The target is a bacterial plasmid stabilization system protein: MTFKDVYILKDAVNDLEDGKIFYDQQELGVGDYFWDSVLADMESLMIHAGIHKKSNALHQMLAKRFPYVIYYEIKNDIVYVVAVLPMRRNPVWIIKKLEERS

The starting binder is a nanobody, numbered sequentially along its chain: QVQLVESGGGLVQAGDSLRLSCAASGRTYRILRMGWFRQAPGKERERVASINTLSGSTDYADSVKGRFTISRDNAKRTLYLQMNTLKPEDTAVYYCAAGEGIDYDYWGQGTQVTVSS

Predicted complex (target, then binder):
């Protein structure tokens, strides 16, 4: 059974942009690969949503190719991606960032 | 940062078909949702059709299901609305819309569709 759809909230799109800029500064073109790879991970939520660990009302999926966590919730069989944040940030910073979006 | 320009509107007779186009330019890679809306004089703007550019999922207003088809060009900068079996009640200004998230952030100026009986 698949979900009805996957929506990416604007704050998560901004997170993707931040990551794209970061990786393009490391090597030109890597930001596009980051963007495309993480979006493909999000698209997989049409099938795999709900199987990832959940904390503070959000599910957490590890991005396949980048050290990022995709935070999402499920409402009425629709997946909402709330944030896409670096895995190695301070846990207090992560919690604060997510609270600012609730 | 995204501009949307509609074209393809006009005056047609009931039963005719018409295809609307929407050319998108600017920072389009951030666009994750697109749609067509319409507004007749004295009425609220209503959603006609939408497409999720990530999942490819489409959705239609009940009044147009089976008659209208939303699609995107594979080259990815043009949105279409194929309108078949047009009725006088389809008369409206049709707007192309796009968004970076759930909401629609960018709007075209609209193209008039008039269906006479």
């Amino acid at each position: 059974m698949t979900f009805k759809d996957v929506y990416i909230l604007k704050d998560a799109v901004n997170d993707l942009e931040d990551g794209k800029i970061f990786y393009d500064q490391q090597e030109l073109g890597v930001g596009d690969y980051f963007w495309d790879s993480v979006l493909a991970d999000m698209e997989s939520l049409m099938i795999h949503a709900g199987i990832h660990k959940k904390s503070n009302a959000l599910h957490q999926m590890l991005a396949k190719r980048f050290p990022y966590v995709i935070y999402y919730e499920i409402k009425n069989d629709i997946v909402y991606v709330v944030a896409v944040l670096p895995m190695r940030r301070n846990p207090v910073w992560i919690i604060k960032k997510l609270e600012e979006r609730s | 940062q995204v501009q949307l320009v509609e074209s393809g509107g006009g005056l047609v007779q009931a039963g005719d078909s018409l295809r609307l186009s929407c050319a998108a330019s600017g920072r389009t890679y951030r666009i994750l949702r697109m749609g067509w809306f319409r507004q007749a004089p004295g009425k609220e703007r209503e959603r006609v059709a939408s497409i999720n550019t990530l999942s490819g999922s489409t959705d239609y207003a009940d009044s147009v299901k089976g008659r209208f088809t939303i699609s995107r060009d594979n080259a990815k900068r043009t949105l279409y609305l194929q309108m078949n079996t047009l009725k006088p009640e389809d008369t409206a200004v049709y707007y192309c819309a796009a968004g970076e998230g759930i909401d629609y952030d960018y709007w075209g100026q609209g193209t008039q569709v008039t269906v006479s009986s």

The site combines a strand, nearby loops and helical surfaces. The binder's CDR1 meets the helices: Arg27, Tyr29 and Arg30 converge on target Glu17, and the latter two also lie against target Trp35. Binder Leu32 touches target Ile8. In CDR2, Asn52 and Ser55 hydrogen-bond to target Asp5, while Leu54 rests on target Ile8, Leu39 and Glu43. In CDR3, Ile102 sits against target Tyr7, Leu9 and Tyr80, and Asp105 pairs with target Lys10.

All structures and binding changes here are computed predictions, not measurements. Each variant changes the binder and is compared with the baseline, the best design up to that point.

The first variant combines Arg30→Tyr, Leu32→Tyr and Ser57→Asp, and the predicted effect on affinity is strongly detrimental. The model cannot place it reliably, so its contacts are unknown. Tyrosine lacks the charge with which Arg30 paired with target Glu17, position 32 gains bulk beside target Ile8, and Asp57 brings an acid near target Asp5. Any of these could contribute.

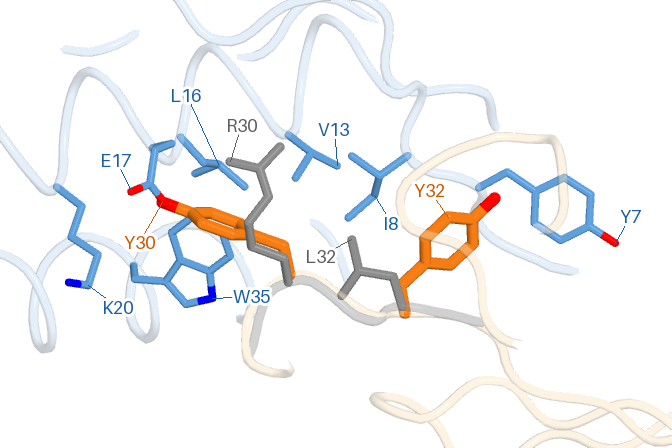
Arg30→Tyr and Leu32→Tyr, laid onto the earlier pose near target Ile8, Glu17 and Trp35, with old side chains gray, new ones orange and target residues blue. Dashes in these pictures mark polar contacts in a single prediction; the discussion ignores those that don't recur across predictions.

The Ile102→Phe variant's affinity is estimated to be lower than the baseline's. The ring still meets target Tyr7 and Tyr80 but loses Leu9. A branched aliphatic side chain apparently fits this patch better than a flat ring, even though the patch is itself partly aromatic.

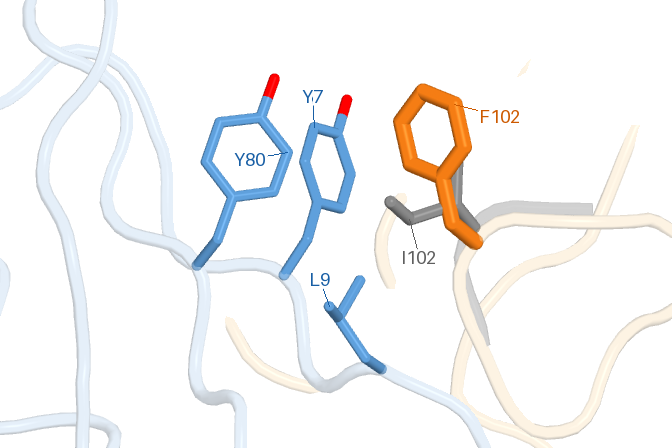
Ile102→Phe beside target Tyr7, Leu9 and Tyr80.

Together, Ser57→Asn and Ile102→Trp are predicted to make the nanobody a poorer binder. Where serine only grazed the target, Asn57 hydrogen-bonds to Asp5 and the Lys4 backbone. Trp102, however, keeps only target Tyr7, giving up Leu9 and Tyr80. The lost packing may outweigh the new bonds, as the phenylalanine result would suggest.

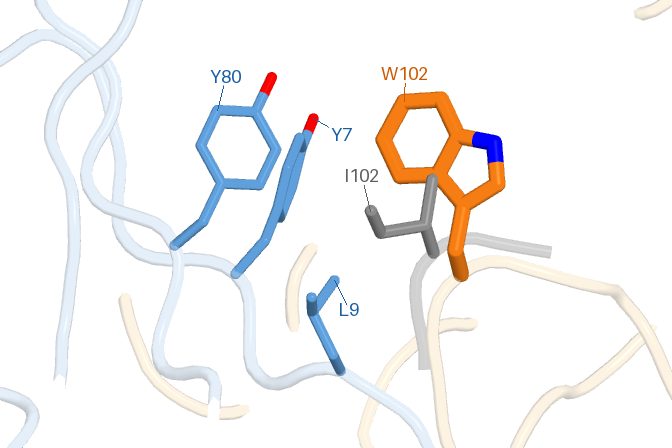
Ile102→Trp with target Tyr7, Leu9 and Tyr80.

According to the model, Leu32→Met, Gly99→Ala and Asp105→Glu together boost affinity, and this variant becomes the baseline. The longer, flexible Met32 reaches beyond target Ile8 to Val13 and Leu39. Glu105 keeps the salt bridge to target Lys10 and also lies along its side chain. Position 99 makes no lasting contact before or after. Elsewhere, binder Arg30 gains contact with target Val13, and binder Arg33 with target Tyr7. Fuller packing is a plausible explanation, though the credit cannot be divided.

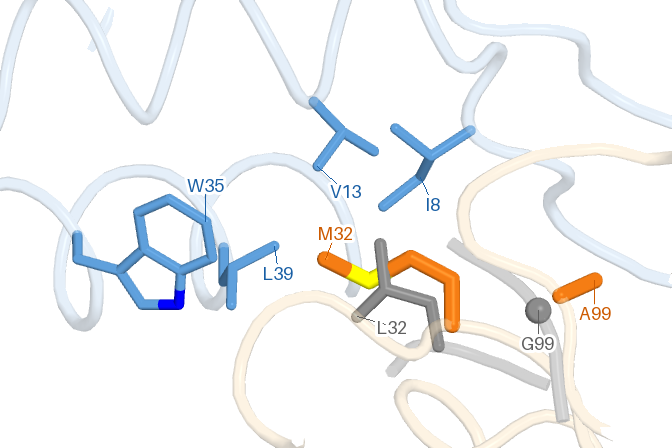
Leu32→Met and Gly99→Ala with target Ile8, Val13, Trp35 and Leu39.

Combining Leu54→Ile, Ile102→Tyr and Glu105→Asn is expected to leave the binder far less able to bind. Ile54, which branches closer to the backbone than leucine, keeps target Leu39 and Glu43 but loses Ile8 and Met42. Neutral Asn105 gives up target Lys10. Tyr102 retains all of isoleucine's partners, so the visible losses lie at positions 54 and 105.

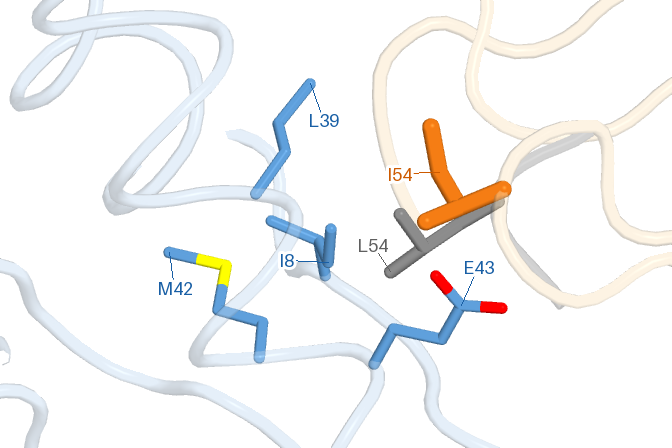
Leu54→Ile among target Ile8, Leu39, Met42 and Glu43.

The variant with Tyr29→Phe and Ser57→Asp is dropped, with much weaker predicted binding. No dependable pose emerges. Phenylalanine lacks the hydroxyl suited to hydrogen-bonding with target Glu17, and Asp57 again sets a negative charge near target Asp5. Both aspartate variants fare badly, which is consistent with repulsion but does not isolate it.

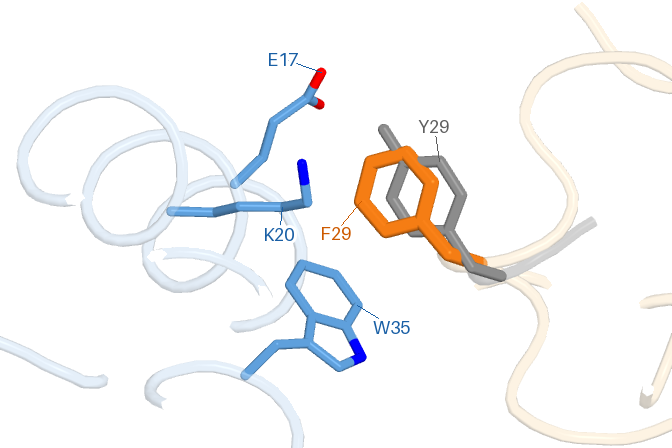
Tyr29→Phe near target Glu17, Lys20 and Trp35.

For Thr53→Leu, the computed effect on affinity is beneficial, and the change joins the baseline. Neither residue makes steady contact with the target, so the contacts do not explain the gain. An indirect effect on CDR2, between the contacting Asn52 and Leu54, is one possibility.

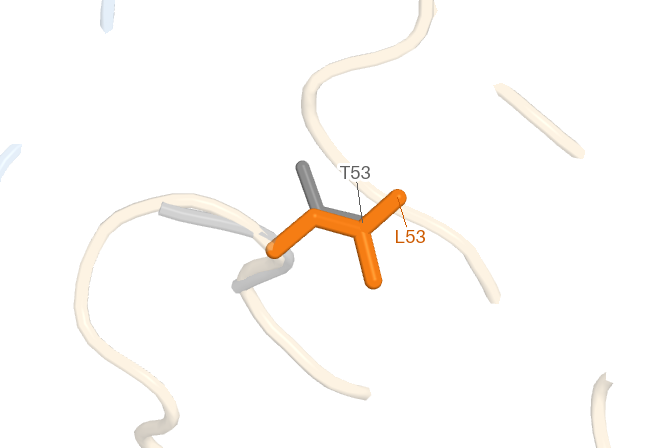
Thr53→Leu, with no target residue close enough to be drawn.

With Met32→Leu, Asn52→Ser and Ala99→Gly, affinity is estimated to be far below the baseline's. Leu32 keeps target Ile8 and Leu39 but misses Val13 and Trp35, both of which methionine reaches in this baseline. Ser52 only brushes target Asp5, losing asparagine's hydrogen bonds to that residue and to the Val6 backbone. Position 99 remains out of contact. Neighboring contacts rearrange, including a new salt bridge from binder Arg33 to target Asp5, but these seem not to compensate for the shorter side chains.

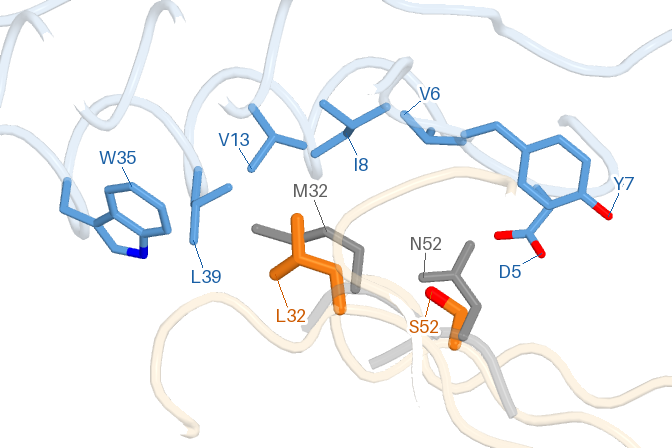
Met32→Leu and Asn52→Ser near target Asp5, Val6, Ile8, Val13 and Trp35.

Relative to the baseline, Tyr29→Thr with Gly101→Met makes a much poorer binder in the prediction. Its placement is too uncertain to show contacts. Threonine is probably too short to replace a tyrosine that spans target Glu17 and Trp35. Gly101 lies close to target Ile8, Leu9 and Lys10, where a methionine may not find room.

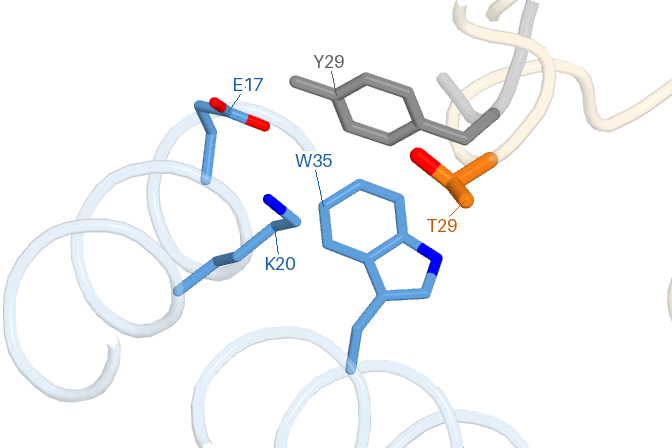
Tyr29→Thr near target Glu17, Lys20 and Trp35.

In the model, Arg30→Thr with Leu54→Val lowers affinity. Arg30 touches target Val13, hydrogen-bonds to Asn14 and forms a salt bridge with Glu17, whereas threonine makes only glancing contact. Val54 retains target Ile8 and Glu43 but loses Leu39 and Met42. Both changes shorten the binder's reach, and either could account for the decline.

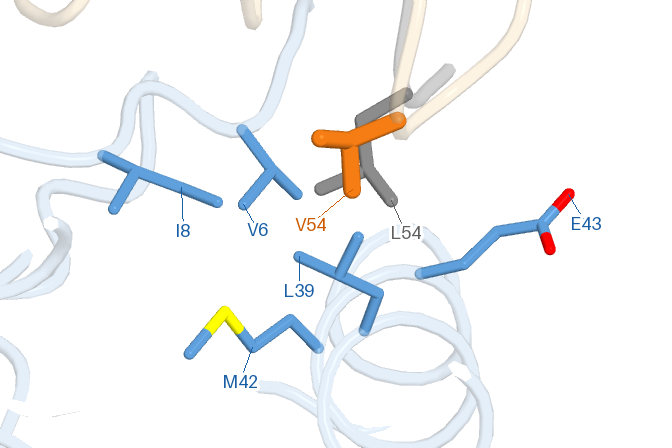
Leu54→Val with target Val6, Ile8, Leu39, Met42 and Glu43.

The variant carrying Tyr29→Phe, Arg30→Thr and Glu100→Trp is expected to be far less able to bind. Phe29 keeps target Trp35 but loses Glu17, and Thr30 has no steady partner. Trp100 trades a salt bridge with target Lys10 for contact with Val13, which binder Met32 no longer touches. The pose shifts, bringing binder Arg27 near the like-charged target Lys20. Added hydrophobic bulk appears not to replace the lost polar anchors.

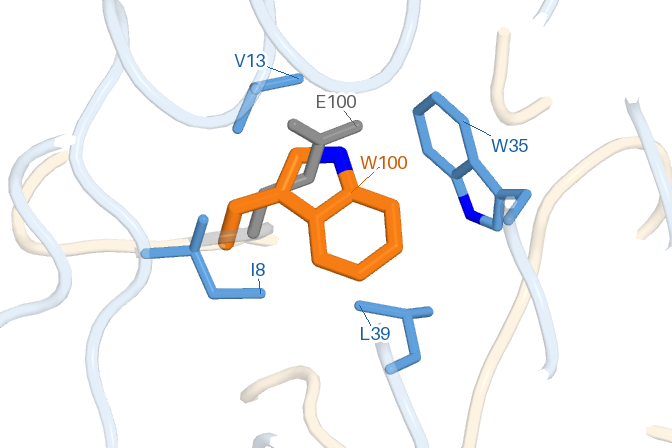
Glu100→Trp near target Ile8, Val13, Trp35 and Leu39, with the old binder laid onto the new pose.

Tyr29→Phe with Glu100→Ser is set aside, as it is predicted to bind much worse. Phe29 loses its hold on the target, and position 100 exchanges its salt bridge with target Lys10 for a hydrogen bond between their backbones. The pose shifts, and binder Arg27 again approaches target Lys20. Binder Arg30, although unchanged, loses target Val13, Asn14 and Glu17, which suggests that these anchors depend on one another.

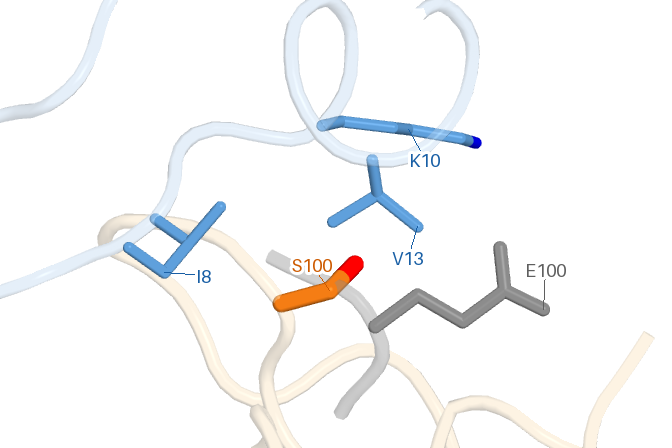
Glu100→Ser beside target Ile8, Lys10 and Val13.

For Arg33→Gly, essentially no effect on affinity is expected, and the baseline stands. Contact with target Tyr7 disappears, while binder Leu54 picks up target Val6. The arginine's contact seems either minor or easily offset.

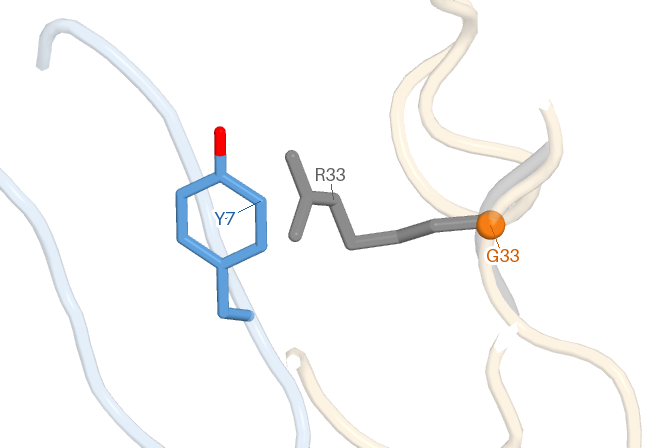
Arg33→Gly beside target Tyr7.

With Met32→Trp and Gly101→Tyr, estimated affinity falls far below that of the baseline. The model finds no reliable binding arrangement. Flexible Met32 fits among target Ile8, Val13, Trp35 and Leu39, and Gly101 sits close to the target around Leu9. Large, rigid rings could crowd either place.

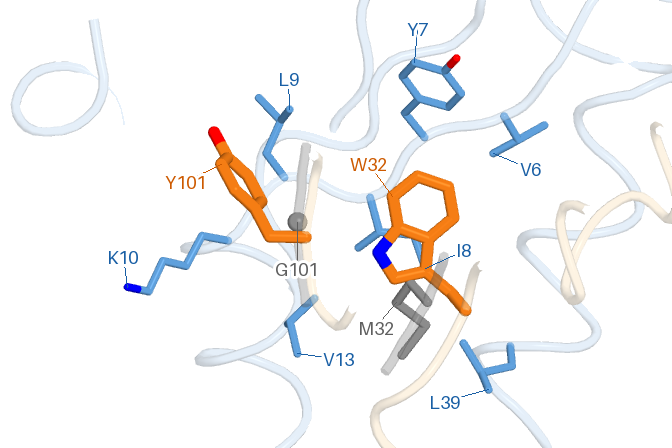
Met32→Trp and Gly101→Tyr near target Ile8, Leu9, Lys10, Val13 and Leu39.

Met32→Tyr with Asn52→Lys is predicted to give a much poorer binder, again without a trustworthy pose. Lysine might seem a natural partner for target Asp5, but it cannot reproduce the compact amide with which Asn52 bonds to both Asp5 and the Val6 backbone. Every variant with a ring at position 32 has lost its defined pose, although each carries other changes too.

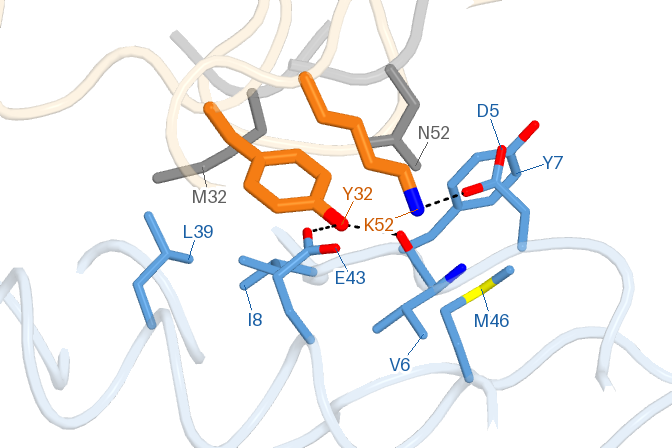
Met32→Tyr and Asn52→Lys near target Asp5, Val6, Ile8 and Leu39.

By the model's estimate, Glu100→Asp leaves affinity about the same, and it is not adopted. The shorter acid still lies against target Lys10 and keeps the salt bridge. Lysine's flexibility may let it meet a carboxylate at either length.

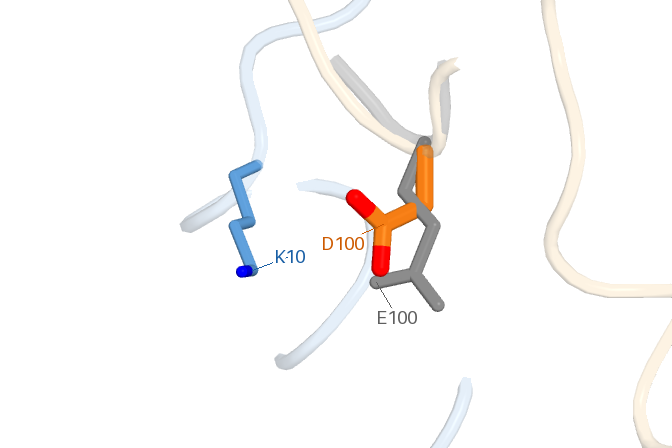
Glu100→Asp beside target Lys10.

The Arg33→Ala variant is expected to be about as able to bind as the baseline, which is retained. Position 33 loses target Tyr7 and binder Ile102 loses target Tyr80, while binder Leu54 gains target Val6. As with glycine, the result suggests that the long side chain at position 33 is dispensable.

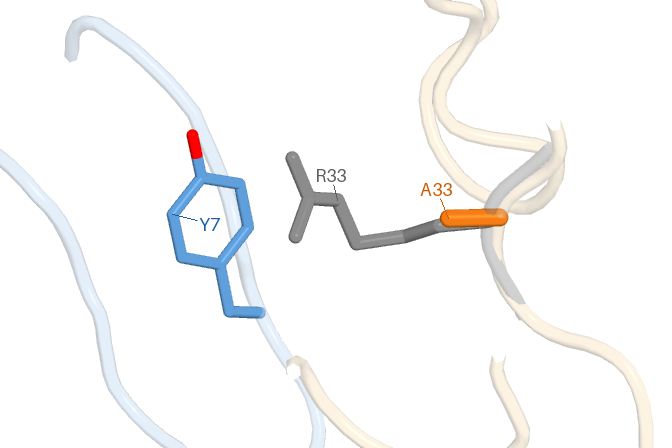
Arg33→Ala beside target Tyr7.

The variant with Ser55→Thr and Ser57→Arg is kept, with stronger predicted binding. Thr55 preserves the hydrogen bond to target Asp5 and, with its extra methyl group, also meets Val6 and Met46. Ser57 hydrogen-bonds to Asp5 in the baseline; arginine instead lies against Asp5 and Met46. Its positive charge may suit this acidic neighborhood, although no salt bridge appears. The gain belongs to the pair and may reflect their broader packing.

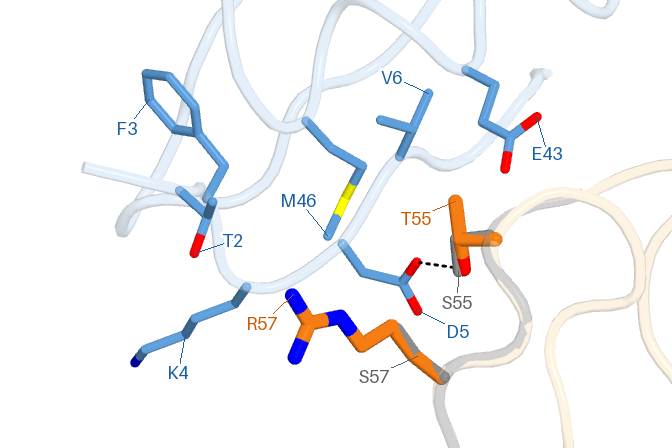
Ser55→Thr and Ser57→Arg near target Lys4, Asp5, Val6, Glu43 and Met46.

This variant is the best overall, with a confidently modelled interface and far stronger predicted binding than the start. It carries Leu32→Met, Thr53→Leu, Ser55→Thr, Ser57→Arg, Gly99→Ala and Asp105→Glu.

Its sequence is: QVQLVESGGGLVQAGDSLRLSCAASGRTYRIMRMGWFRQAPGKERERVASINLLTGRTDYADSVKGRFTISRDNAKRTLYLQMNTLKPEDTAVYYCAAAEGIDYEYWGQGTQVTVSS

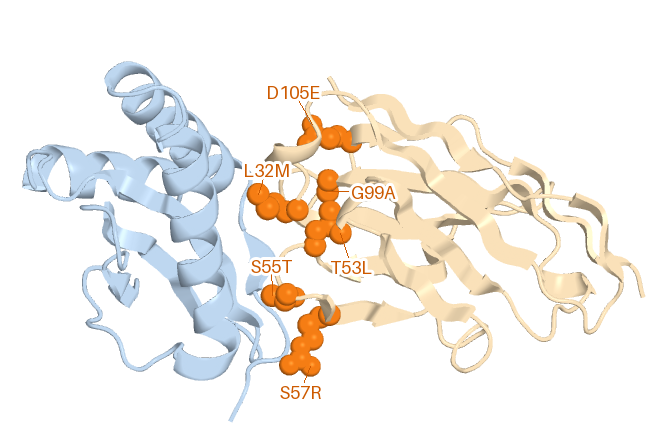
The final complex, with the target pale blue, the binder pale orange and side chains that differ from the start shown as orange spheres.

Against this target, the predictions favor aliphatic packing surrounded by well-matched polar groups. The binder's hydrophobic contacts center on a flexible Met32 among target Ile8, Val13, Trp35 and Leu39, on Leu54 reaching target Ile8, Leu39, Met42 and Glu43, and on Ile102 against target Tyr7, Leu9 and Tyr80. Binder Tyr29 and Arg30 supply a hydroxyl and a positive charge for target Glu17, and acids at positions 100 and 105 meet target Lys10, with either length serving at 100. Around target Asp5, the favored set is an amide at binder position 52, threonine at 55 and arginine at 57. Leucine at 53 helps without steady contact, and position 33 tolerates small residues.

The predictions disfavor aromatic rings at binder positions 32 and 102, bulk at 101, an acid at 57, isoleucine or valine at 54, and loss of the polar groups at 29, 30, 52, 100 and 105. Of these, only phenylalanine at 102 is tested alone; the other cautions are inferred from combined changes.